# A helical minibinder for a DUF2158 protein

Start with one phenylalanine. It sits on a strand of our target, a DUF2158 domain-containing protein from Beijerinckiaceae, and side chains from two binder helices gather around it. The structures and binding effects we discuss are computed estimates that experiments would have to confirm.

Here is the target: MSFEAGDIVQLKSGGPAMTVSGSSAEGIHCLWFAEISGEVKSAVIPPICLELIVLDDDEDLDDEEIEDDEPLPISSGRRRRQ

And here is the starting binder, 83 residues long: SNNNLPESPKAVKKSVGKNAKKMIKEIEKAKSIKEKKKIVKKYIKKLEKEKKKVKKKLKKLYTILIRLMKATGYIKIYKSLNQ

Co-folded model of the target and the binder:
């Protein structure tokens, strides 16, 4: 299993949405919001315990291509003259 | 740009975490799914504005945390539909 920074994940057993901040020999470094305290918490979690979260397509607000790749020149068109 | 914007990763996490706590509380009080979605979008928009103003070295962390906030909000809403 591989996870990249910015990925949204959760524990396979359930729990809050988390984001990947990086990885090390000990595992995947995850961040999440602690609802009660309002703190960003972190933990190192084995990759086998994680799964990616796919958001509902109905909102498509962040359904653009992954930014790690060069942003594609999609139908937003050419910078066109102005 | 000197408007109390966070200047370190620790400060960014504190600021965004505070906003996430507020967002979650507002979602819990809202009466409709439409209103709950509007709340998530409001907080995302607020953080996107902050991201534009912070130092370049902090923008990637903002991007990661904004995605986390969006997922957190929408999953909170989704769970309310299935409970």

That phenylalanine is target F33, met by binder V16 and A20 from helix 1 and L68, M69 and T72 from helix 3. Helix 1 also follows the target's E35–G38 stretch, while helix 2 reaches the acidic E59. Each variant is built on and compared with the parent sequence, our best design so far.

## 1. K37L

With K37L in place, the binder appears to fall far below the parent sequence in predicted binding. This helix 2 lysine has no steady target contact, yet leucine leaves no reliable bound pose. Losing positive charge near an acidic target may matter.

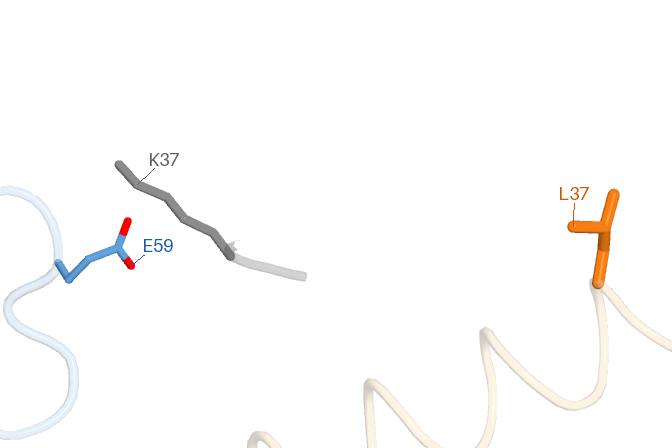
K37L overlaid on the earlier pose near target E59, with the old side chain gray, the new one orange and target residues blue. Dashes in these pictures mark polar contacts in a single prediction; the description keeps to bonds found in a majority of the models.

## 2. K59H

K59H on the target: a probable improvement in predicted binding. Neither lysine nor histidine at this helix 3 position touches the target consistently, so contacts do not explain the gain. We carry H59 forward.

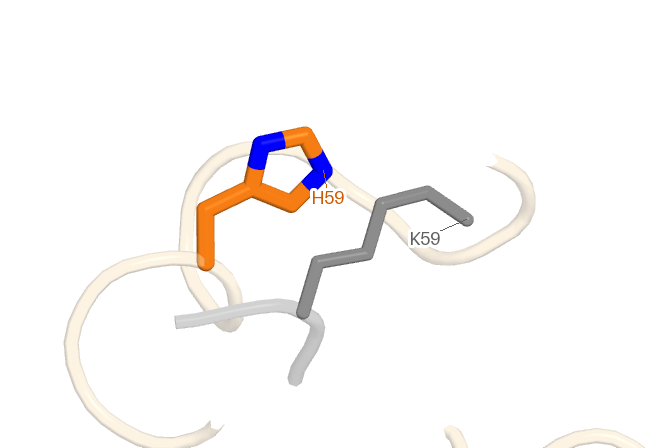
K59H, with no target residue close enough to draw.

## 3. K53Q+I64L+Y74K

Once K53Q+I64L+Y74K is made, the binder is expected to grip far more loosely. In the parent sequence, K53 on helix 2 makes no steady contact. On helix 3, I64 rests against target G6, T19 and S21, and Y74 grazes D56 and D57. The variant finds no convincing pose, and we cannot single out a cause.

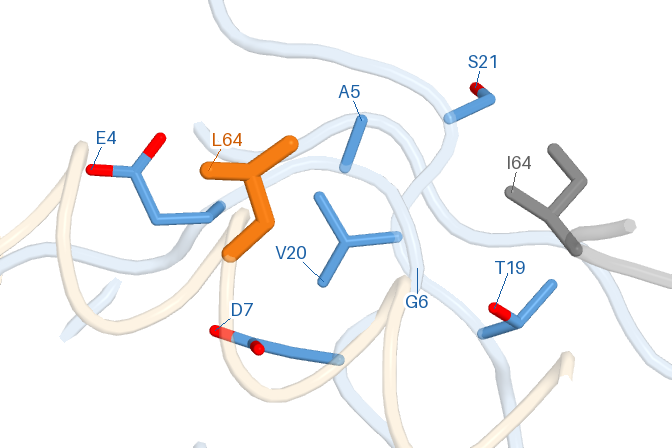
I64L overlaid on the earlier pose near target G6, T19 and S21.

## 4. G17A

Here is the call for G17A: predicted binding is down. This helix 1 glycine skims target F33, G38 and V40. Alanine presses against F33 and E39, but binder K21 loses its hydrogen bond to the I36 backbone and its packing on G38, and binder I64 leaves G6. Even a methyl group may nudge the helix out of position.

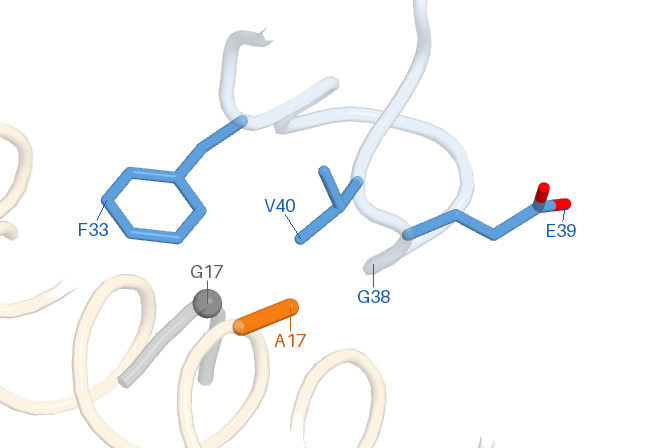
G17A beside target F33, G38, E39 and V40.

## 5. G17D+K18T+I64W

With G17D+K18T+I64W in place, the binder appears much weaker in the model, with no dependable pose. Binder G17 and K18 both brush target G38, and I64 lies against the T19–S21 strand. Aspartate's charge or tryptophan's bulk could be at fault, but the effects are inseparable.

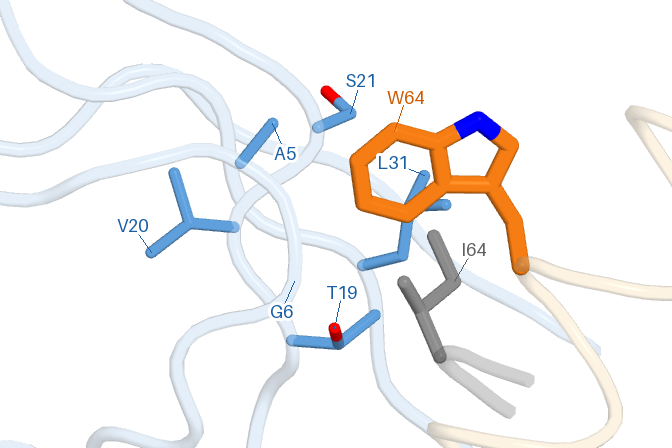
I64W near target G6, T19, S21 and L31.

## 6. Y74K

Y74K on the target: a predicted improvement. Where tyrosine only grazes target D56 and D57, lysine lies against L55. Binder K18 gains a backbone-to-backbone hydrogen bond with G38, though binder T72 leaves F33. Lysine plausibly suits this spot by offering a greasy stem and a positive tip near acidic residues. K74 joins the parent sequence.

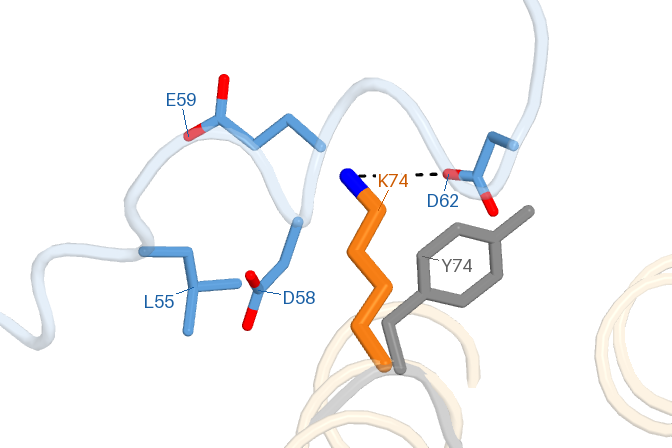
Y74K near target L55, D58, E59 and D62, with the old binder overlaid on the new pose.

## 7. M69W

Once M69W is made, we expect a far looser grip. Methionine on helix 3 touches target F33, while tryptophan holds no steady contact. Binder V16 and L68 also lose F33, and K21 stops packing on I36. Binder I24 picks up F33, and binder V40 and K41 reach L61, without making up the loss. The rigid ring probably disrupts the cluster around F33.

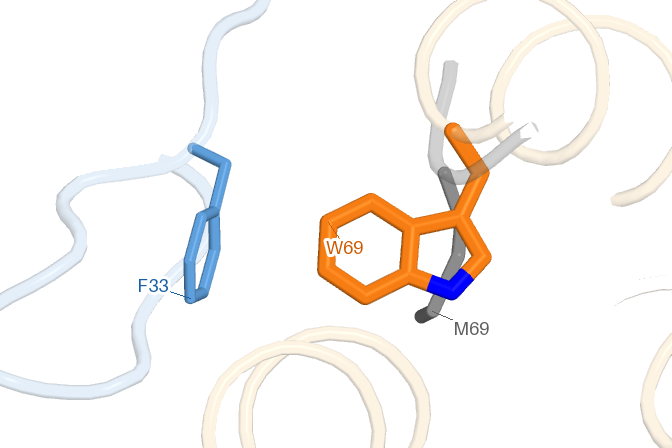
M69W beside target F33.

## 8. G17N

For G17N, the call is that predicted binding is sharply down. Glycine's light touch on target F33, G38 and V40 gives way to no trustworthy pose. Asparagine is neutral, so crowding is a likelier explanation than charge.

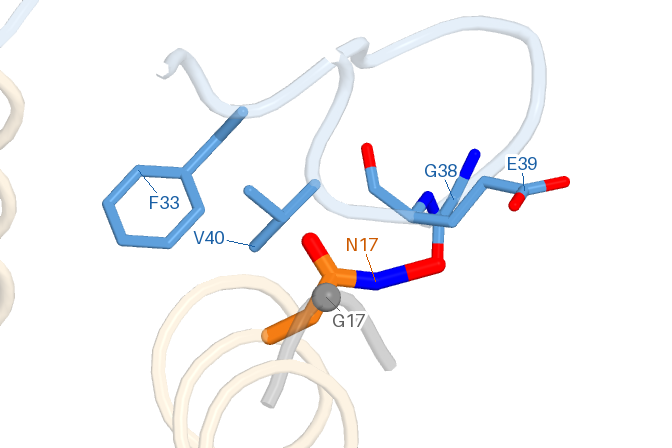
G17N beside target F33, G38, E39 and V40.

## 9. G17A

With G17A in place, now alongside K74, the binder appears to underperform the parent sequence in predicted binding. Alanine touches target E39, but binder K18 loses its backbone bond to G38, and K21 lifts off I36 and G38. This close approach seems to need glycine's lack of a side chain.

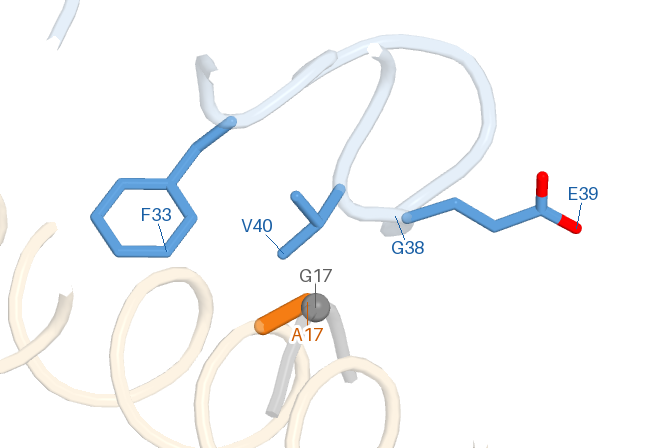
G17A near target F33, G38, E39 and V40.

## 10. A20D+L65F+I75Q

A20D+L65F+I75Q on the target: a large predicted impairment, with no settled pose. In the parent sequence, A20 meets target F33, L65 meets V40, and I75 skims A17, I53 and L55. These surroundings are nonpolar, so added charge, bulk or polarity could each hurt.

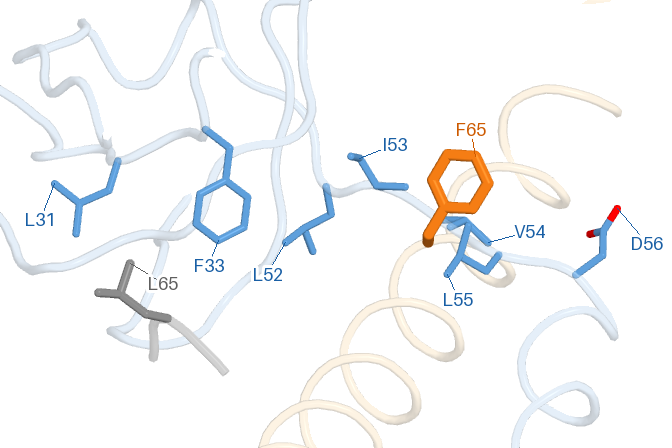
L65F overlaid on the earlier pose near target L31, F33 and L52–D56.

## 11. R67I

Once R67I is made, the modelled grip is far looser, and the pose becomes uncertain. Arginine on helix 3 lies over target G6. A short, branched isoleucine may lack the reach, and it also gives up positive charge.

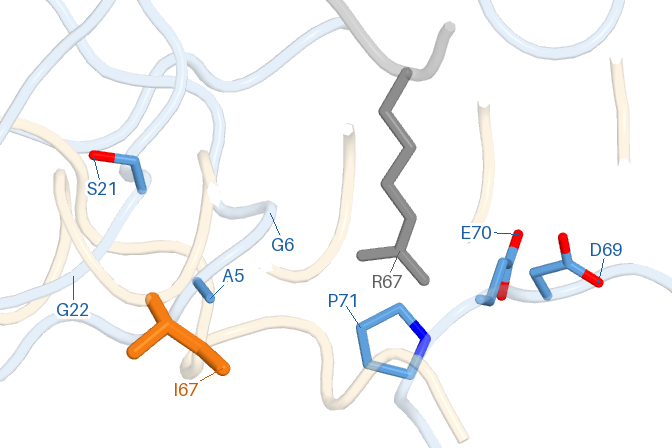
R67I overlaid on the earlier pose near target A5, G6, S21 and G22.

## 12. Y78L

The call for Y78L: predicted binding is far down, with no credible pose. This tyrosine, late in helix 3, has no steady target partner, so the contacts leave the loss unexplained.

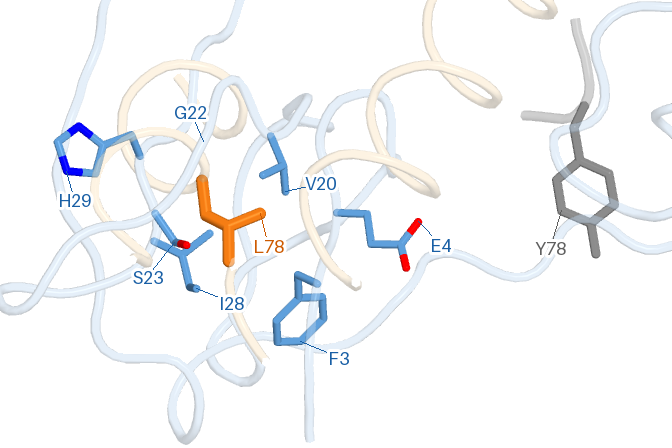
Y78L overlaid on the earlier pose near target F3, E4, V20 and H29.

## 13. S15N+K74Y+Y78L

With S15N+K74Y+Y78L in place, the binder appears weaker in the model. Positions 15, on helix 1, and 78 make no steady contact before or after. Restoring Y74 gives up target L55, while binder T72 regains F33. That fits a preference for K74, without isolating it. Notice that L78 allows a pose here, so its effect may depend on context.

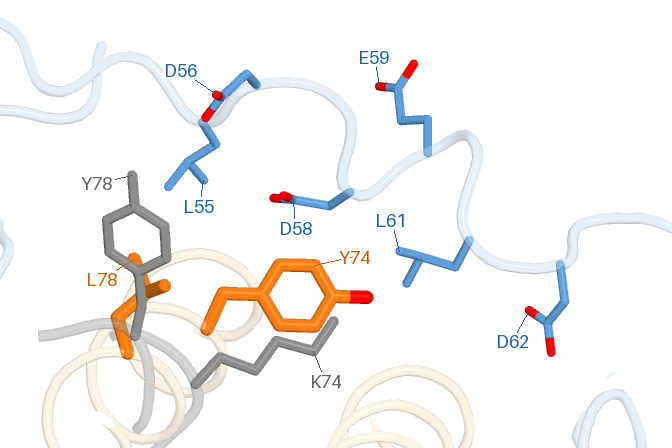
K74Y and Y78L, with target L55, D56, D58, E59, L61 and D62.

## 14. I24Q+L65G+R67L

I24Q+L65G+R67L on the target: a severe predicted impairment, leaving no clear pose. The original side chains rest on target E35, V40 and G6, respectively. Glycine removes packing and may loosen helix 3, and R67 is lost again, but we cannot apportion the blame.

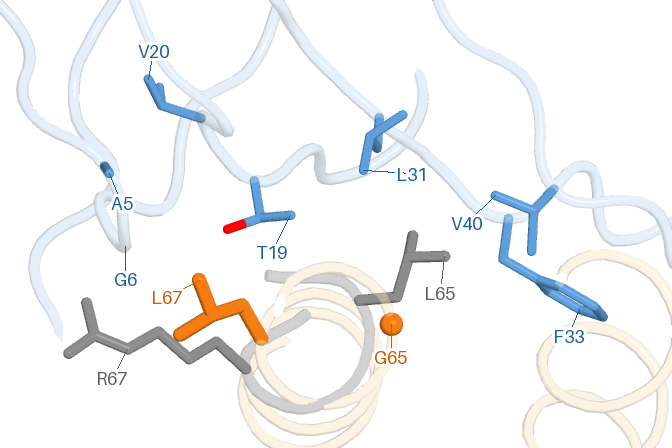
R67L and L65G, with target G6, T19, L31, F33 and V40.

## 15. K70R

Once K70R is made, we expect a much weaker hold, and no reliable pose emerges. This helix 3 lysine only grazes target D62, and arginine keeps its charge. The contacts offer no good explanation.

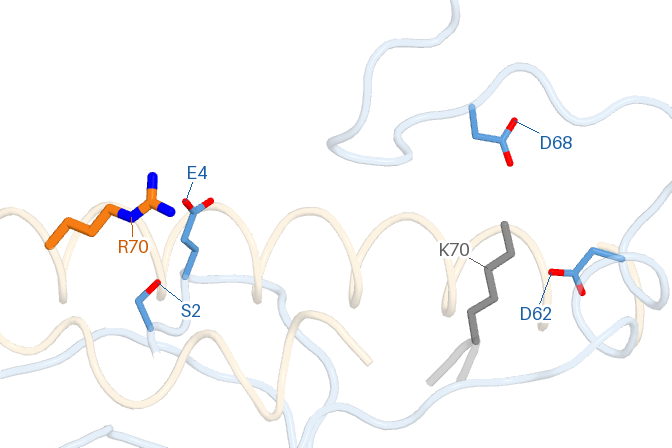
K70R overlaid on the earlier pose near target S2, E4, D62 and D68.

## 16. A71D

Here is the call for A71D: predicted binding is steeply down, with no convincing pose. Alanine on helix 3 sits against target I8. Aspartate probably pays a high price for burying its charge on that hydrophobic side chain.

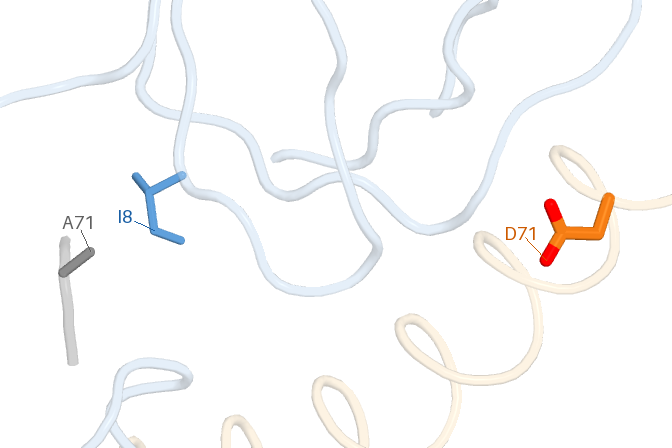
A71D overlaid on the earlier pose beside target I8.

## 17. K21F+I24R+I33S

With K21F+I24R+I33S in place, the binder appears to trail the parent sequence in predicted binding. F21 still touches target I36 but loses lysine's hydrogen bond and its G38 contact. R24 keeps the packing on E35 and bonds to its backbone, while binder position 33, on helix 2, has no steady contact either way.

Elsewhere, binder L65 and I75 settle against L31 and L55, but the K18 bond to G38 and the K76 salt bridge to E35 disappear. The lost polar contacts may outweigh the gains.

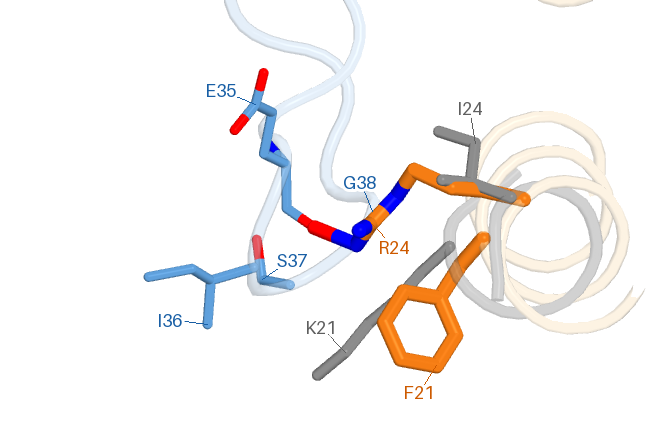
K21F and I24R beside target E35, I36, S37 and G38.

## 18. E28R+I64L+Y78R

E28R+I64L+Y78R on the target: a probable gain in predicted binding. R28, on helix 1, forms a salt bridge with target E35, and R78 hydrogen-bonds to the V54 backbone, both from positions that had no steady contact. L64 keeps S21 but lets go of G6 and T19, while binder V40 and K41 gain target L61.

Added positive charge plausibly suits this acidic target, though no single replacement can take the credit. All three go forward.

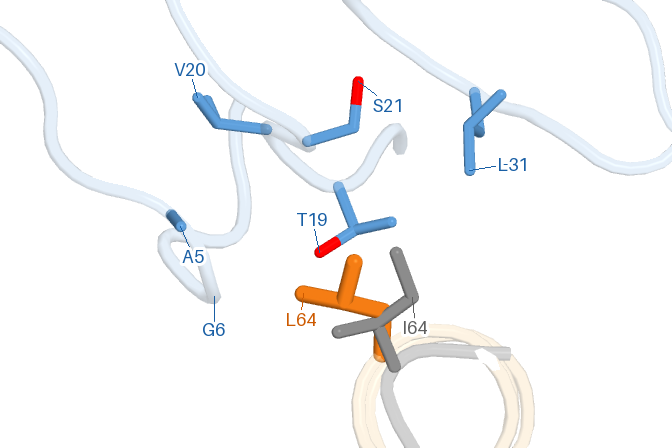
I64L near target G6, T19, S21 and L31.

## 19. K70Y

Once K70Y is made, the binder is predicted to grip far more loosely, with no dependable pose. Lysine now just brushes target L61. Since arginine also fares badly here, charge alone seems insufficient, and lysine's slim, flexible shape may matter.

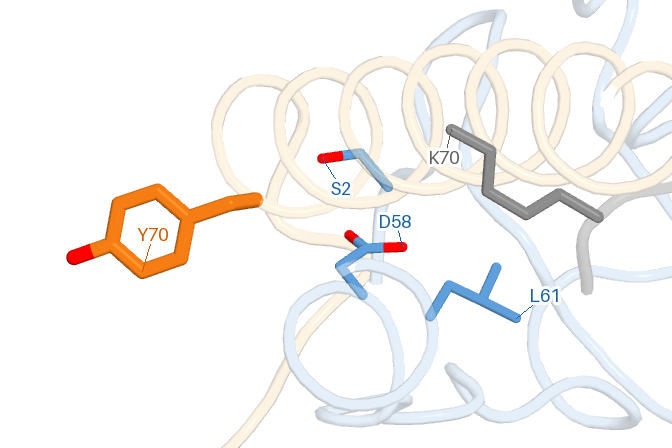
K70Y overlaid on the earlier pose near target S2, D58 and L61.

## What this target wants

The best design is variant 18, carrying E28R+K59H+I64L+Y74K+Y78R. Its modelled interface is confident, and it is predicted to bind far better than the starting design.

Here is its sequence: SNNNLPESPKAVKKSVGKNAKKMIKEIRKAKSIKEKKKIVKKYIKKLEKEKKKVKKKLHKLYTLLIRLMKATGKIKIRKSLNQ

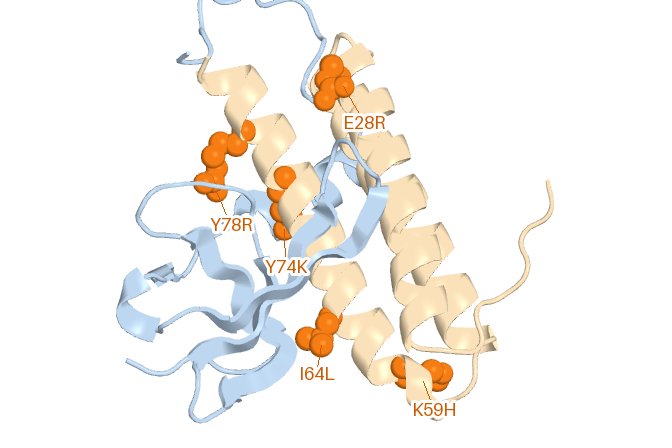
The final complex, with the target pale blue, the binder pale orange and the changed side chains as orange spheres.

The predictions favor a nonpolar center with no added bulk. Binder V16, A20, L68 and M69 surround target F33, with L68 also covering A17–T19 and W32. Binder L65, A71 and I75 meet target V40, I8 and I53. Glycine at binder position 17 appears to let K18 and K21 hydrogen-bond to the target's backbone.

Around that center, they favor long, positive side chains. Binder R28 and K76 pair with target E35, K74 with D58, and K41 with E65. Binder K37 lies against D60 and L61, R67 covers G6, and R78 reaches the V54 backbone.

They disfavor the larger residues tried at 17, tryptophan at 69, aspartate at 71, and aliphatic replacements for K37 or R67. Binder K70 is best left alone too: a residue that hardly touches the target can still matter greatly to predicted binding.